# Substitutions in a minibinder against a Fibrobacter pyrophosphokinase

Target sequence: MESVVLSLGSNLGDQCIYISRMEEALFSVLKGILRKSDLLRTEPVGVECQPWFINRVISGSFEGTAQQLLECTKEIEKKLGRDNKKQMVPRTADIDILLFGGQIINTSELVIPHPRILFRRFCLEGMNQIVPDWLIPGTGMSVSEHYRQMGPQIRAQKIFHFHEKGSDYRDGRP

Starting binder sequence: MVTFSEADKEVEKYFNKRYKNGKKISATLRKKGHFYIAEVYLKDEKGSKRIELLFDERTRKFKEKELK

The target is 2-amino-4-hydroxy-6-hydroxymethyldihydropteridine pyrophosphokinase from Fibrobacter sp. The 68-residue binder lays its first strand alongside a target strand, making backbone hydrogen bonds with L34 and K36. Its first helix covers target I33, R35, Q129 and I130, while side chains from that first strand reach target F27, H163 and E164.

All structures and outcomes here come from computational prediction, and none is measured. Each mutant is built on and compared with the best design so far, called the reference.

## S5→E

Problem: Binder S5, in the first helix, only grazes target R35. Does an opposite charge help?

Solution: Predicted affinity is far lower. E5 still hardly reaches the arginine and the binder shifts position, so nearby opposite charges do not guarantee a salt bridge.

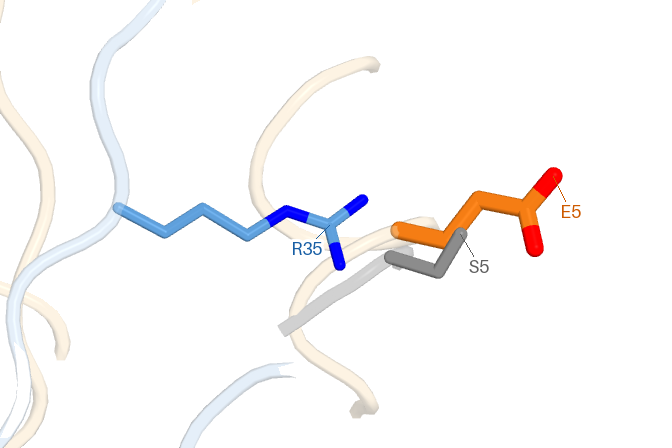
S5→E near target R35, with the old side chain gray, the new one orange and the target blue. Only one of the repeated predictions is pictured each time, with dashes for its possible hydrogen bonds; the text counts only contacts that most of the models share.

## F4→W

Problem: Helix residue F4 rests against target R35, Q129 and I130. What does a larger ring do?

Solution: The substitution is computed to be unfavorable. W4 keeps those partners and hydrogen-bonds to the Q129 backbone, while binder A27 meets target I33. These gains leave the result unexplained.

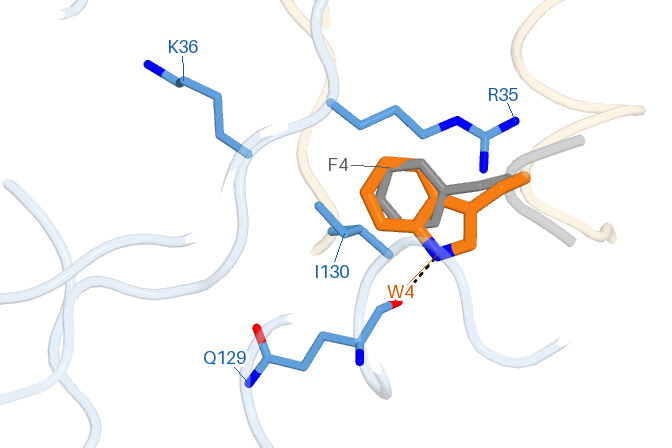
F4→W beside target R35, Q129 and I130.

## K32→I

Problem: K32, on the binder's first strand, lies against target H163. How does isoleucine fare?

Solution: Predicted affinity increases, making this the reference. I32 touches both H163 and target Y169, whose rings probably suit a nonpolar neighbor. Binder A27, F35 and I37 also gain contacts with target I33, P174 and Y169, respectively.

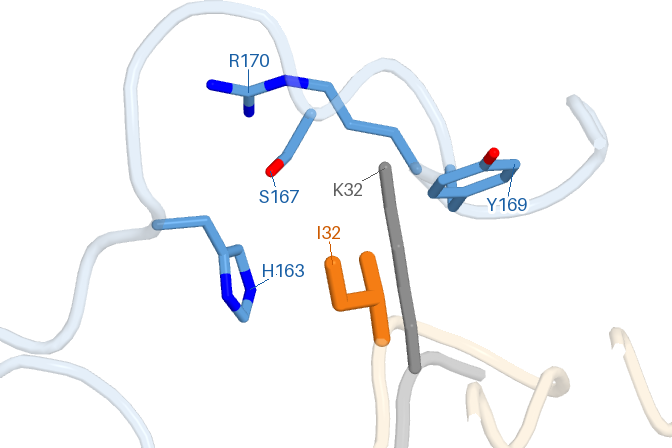
K32→I near target H163 and Y169.

## H34→K and F35→D

Problem: Binder loop residue H34 brushes target D171, and second-strand F35 leans on target R173 and P174. Can complementary charges serve here?

Solution: The pair is predicted to be severely damaging. Neither new residue holds a target contact, and target Y169 trades binder I32 for E52. Lost aromatic packing may contribute, though neither substitution is tested alone.

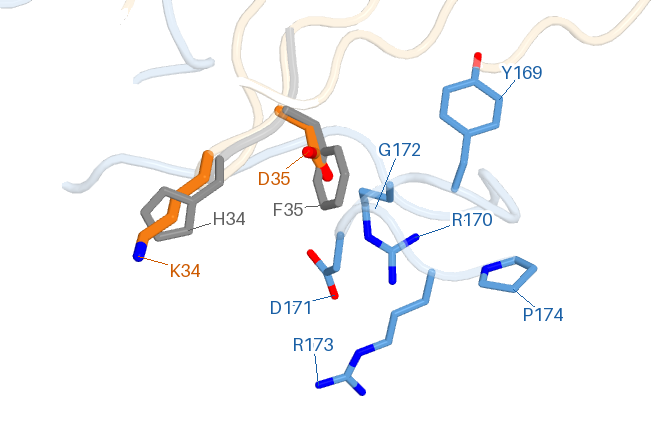
H34→K and F35→D along target Y169 to P174.

## S5→Y

Problem: Binder S5 sits at the fringe of target R35. Would tyrosine make more of that position?

Solution: Predicted affinity decreases sharply, and the binder cannot be placed reliably. Together with the glutamate result, this suggests that position 5 prefers a small side chain.

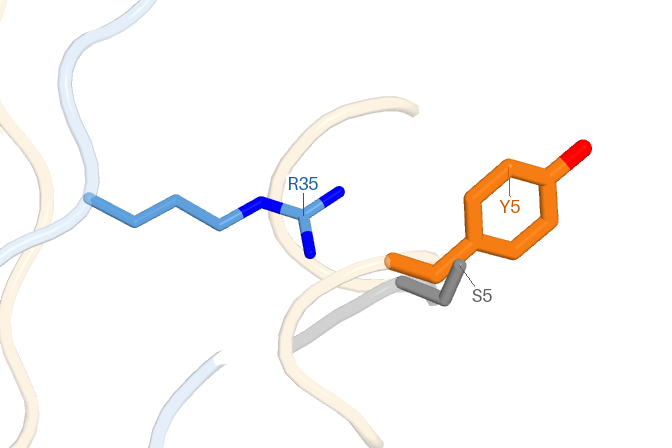
S5→Y beside target R35.

## F4→W with I32 present

Problem: Binder F4 still contacts target R35, Q129 and I130. Does tryptophan behave differently in the current reference?

Solution: It is predicted to be tolerated, with essentially no change, so the reference stands. W4 contacts R35 and I130 and bonds to the Q129 backbone. Binder F35 loses target P174, possibly offsetting any gain.

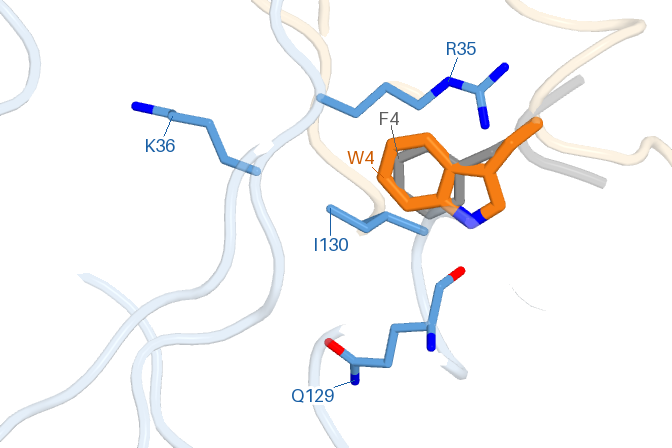
F4→W among target R35, K36, Q129 and I130.

## F4→L

Problem: Can leucine replace the binder's F4 ring against target R35, Q129 and I130?

Solution: This is computed to be highly unfavorable, and no dependable binding arrangement emerges. Hydrophobicity alone seems insufficient where a broad aromatic face can lie against the target.

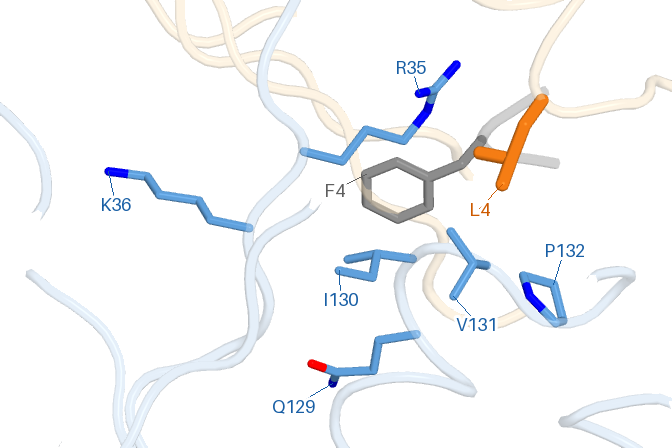
F4→L near target R35, Q129 and I130.

## K65→Q

Problem: K65, on the binder's fourth strand, has no lasting target contact. Does removing its charge matter?

Solution: Predicted affinity is much lower. Q65 also stays off the target, yet binder A27, I32 and F35 lose their contacts with target I33, Y169 and P174. An indirect effect on the binder's sheet is plausible.

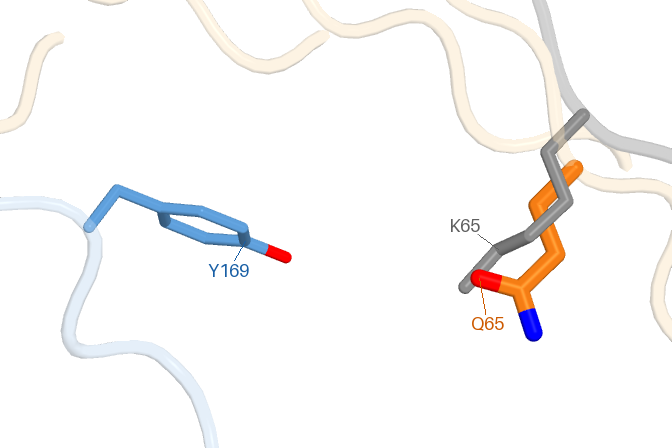
K65→Q, with target Y169.

## V40→I

Problem: V40, on the binder's second strand, likewise lacks a steady target partner. What does one more carbon do?

Solution: It is predicted to be advantageous, and I40 joins the reference. It makes no steady target contact either, so the interface offers no explanation. Better packing within the binder is one possibility.

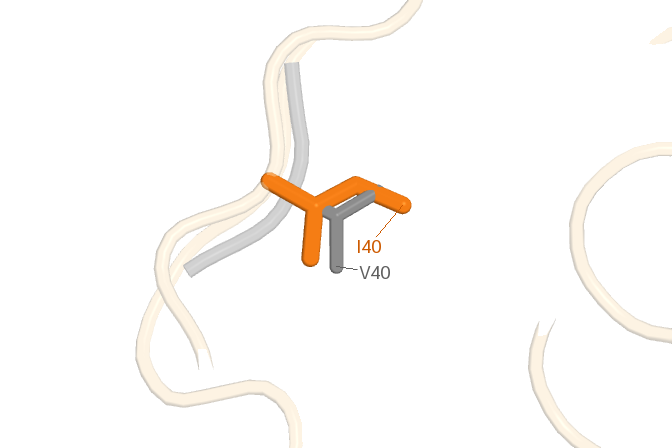
V40→I, with no target residue close enough to show.

## L29→D and L54→F

Problem: Binder L29 pairs its backbone with target L34 and K36, while third-strand L54 touches target Y169 and P174. How do an acid and a ring fare in their places?

Solution: Together they are computed to be strongly unfavorable, leaving the binder's placement uncertain. Aspartate is a poor strand former and may disrupt the pairing, although phenylalanine's bulk could also matter.

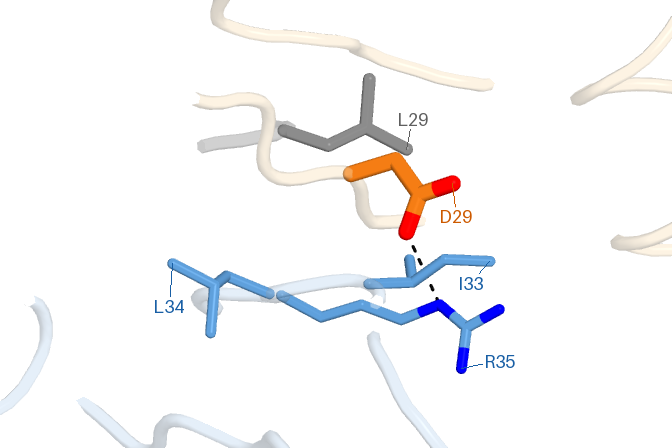
L29→D beside target I33, L34 and R35.

## A27→V and I37→Q

Problem: Binder A27 touches target I33 and bonds to the target L34 backbone, and binder I37 sits against target Y169. What if the first grows and the second turns polar?

Solution: Predicted affinity decreases greatly, with no trustworthy model of the complex. Valine might crowd the paired strands, or glutamine might cover Y169 poorly.

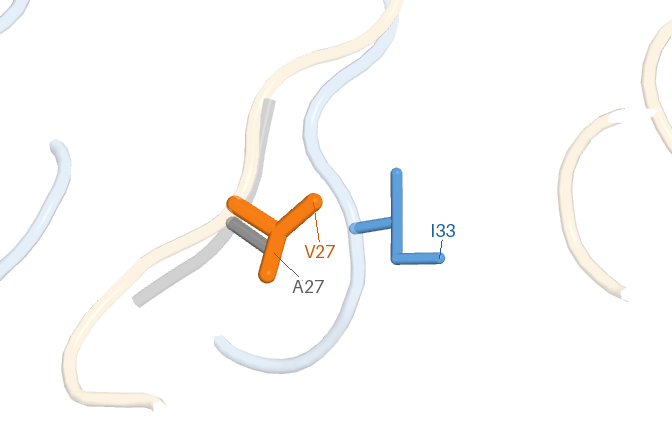
A27→V next to target I33.

## V11→L and R30→K

Problem: Binder V11 contacts target I33. Binder R30 lies against target K36, near the like-charged R56, making a salt bridge with E164 and a hydrogen bond to S167. Are conservative replacements accepted?

Solution: They are predicted to be very damaging, and the complex becomes uncertain. Lysine may not reproduce arginine's polar network, or leucine may fit badly against I33.

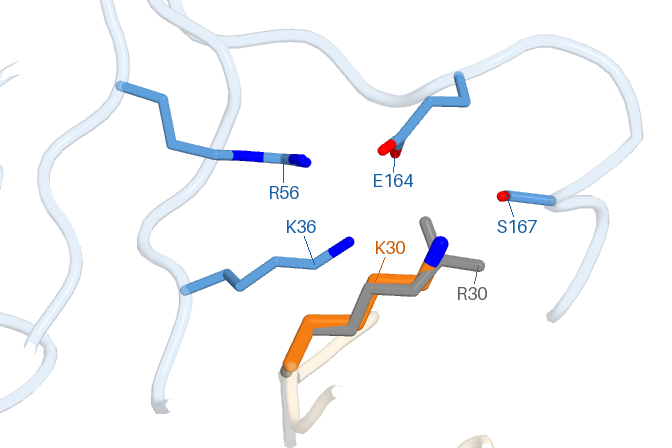
R30→K laid onto the reference pose, near target K36, R56, E164 and S167.

## E52→Y

Problem: E52, on the binder's third strand, hydrogen-bonds to target Y169. Would ring against ring do better?

Solution: The mutant's predicted affinity is far lower. Y52 does lie against Y169, but the hydrogen bond disappears and binder L54 loses target Y169 and P174. The new ring seems to displace more useful contacts.

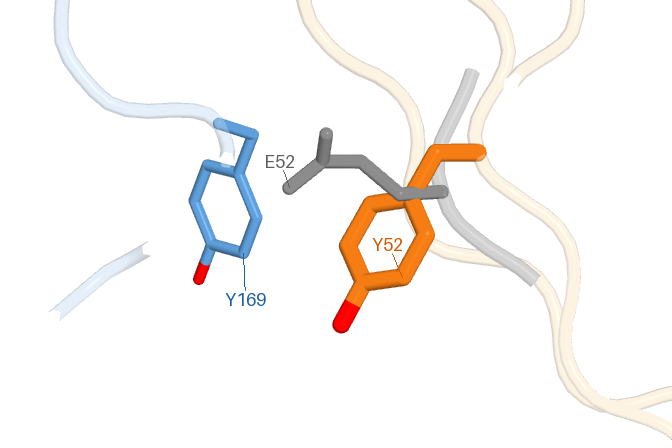
E52→Y beside target Y169.

## L29→A

Problem: Binder L29 holds target L34 and K36 through its backbone. Is alanine enough?

Solution: The truncation is computed to be very unfavorable. The backbone bonds survive, but binder V11 loses target I33. Leucine's side chain may help position the helix against the strand.

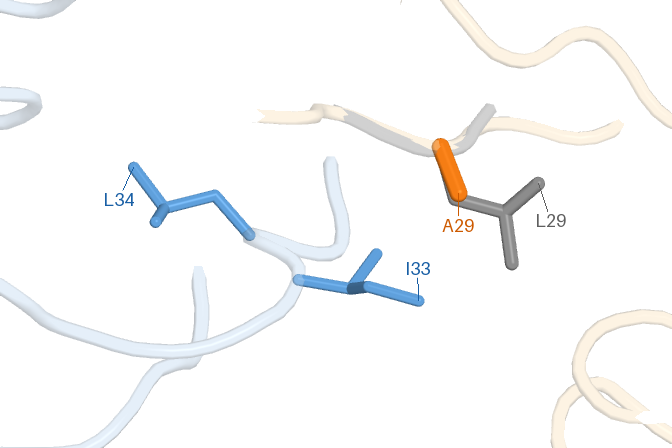
L29→A near target I33 and L34.

## I37→R

Problem: Binder I37 rests on target Y169. Can arginine, which often stacks on aromatic rings, take over?

Solution: Predicted affinity decreases steeply. R37 finds no stable target contact. This site probably prefers compact nonpolar packing, consistent with the earlier mutant containing Q37.

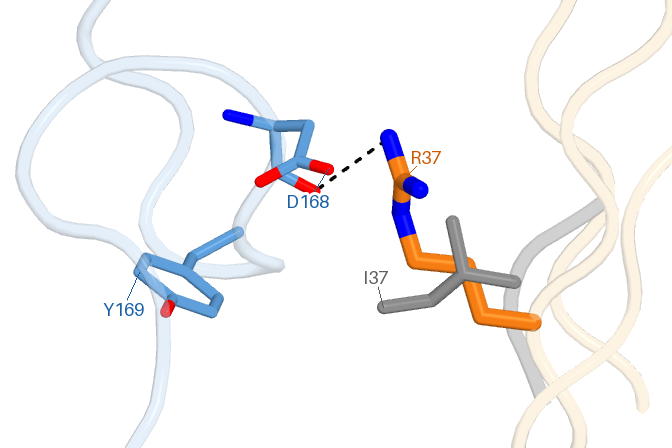
I37→R near target D168 and Y169.

## F4→W and D8→E

Problem: Binder F4 meets target R35, Q129 and I130. One helical turn along, D8 touches target I33 and forms a salt bridge with R35. What happens when both grow?

Solution: Predicted affinity is higher, and both substitutions enter the reference. W4 again bonds to the Q129 backbone, E8 keeps the aspartate's contacts, and binder S5 gains a hydrogen bond to R35. The pair may seat the helix better around that arginine, but E8 is never tested alone.

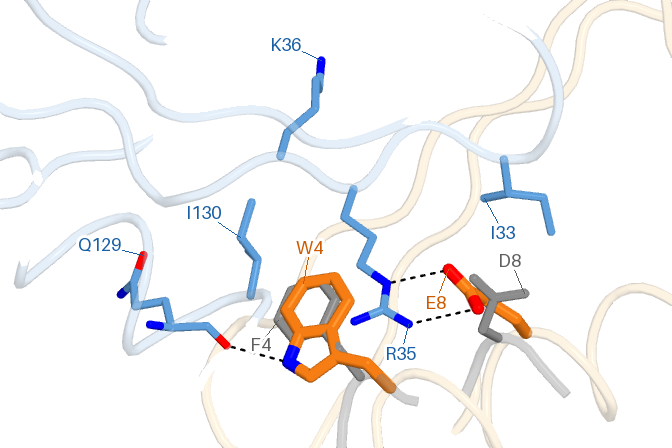
F4→W and D8→E around target I33, R35, Q129 and I130.

## T28→I

Problem: T28, on the binder's pairing strand, touches target F27 and K36. Does a more hydrophobic side chain help?

Solution: Predicted affinity is lower, so T28 stays. I28 keeps both partners and adds target L34, so the contacts do not explain the decline.

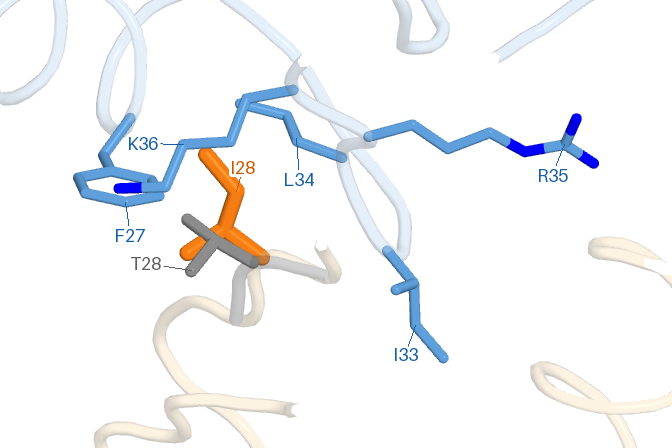
T28→I beside target F27, L34 and K36.

## What this target wants

The best design carries F4→W, D8→E, K32→I and V40→I. Its predicted affinity is far higher than the starting binder's, and its interface is modelled with confidence.

Final sequence: MVTWSEAEKEVEKYFNKRYKNGKKISATLRKIGHFYIAEIYLKDEKGSKRIELLFDERTRKFKEKELK

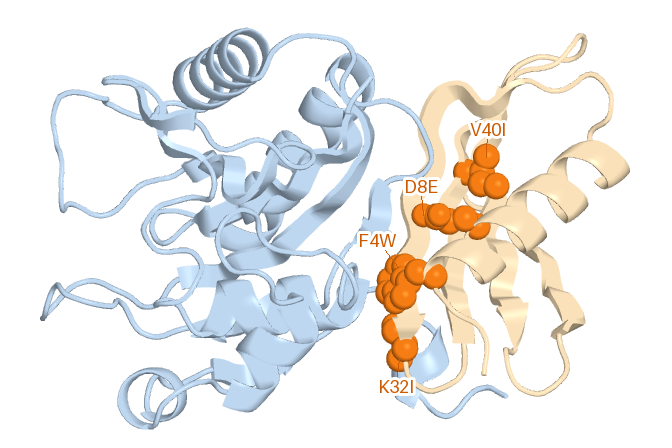
The final complex, with the target pale blue, the binder pale orange and the substituted side chains as orange spheres.

The predictions favor a binder strand paired with target L34 and K36 through A27 and L29, with leucine's side chain intact. Alongside, they favor keeping T28 against target F27 and R30 reaching target E164 and S167.

Around target R35, the preferred helix offers an aromatic residue at 4, a small serine at 5 and an acid at 8, with tryptophan coming out ahead only in the mutant that also has E8. Around target Y169, the preference is for nonpolar I32, I37 and L54, plus a hydrogen bond from E52. Away from the interface, I40 and K65 are favored.

The predictions argue against bulk at binder position 5, leucine at 4, isoleucine at 28, alanine at 29, arginine at 37, tyrosine at 52, and charging 34 and 35 together.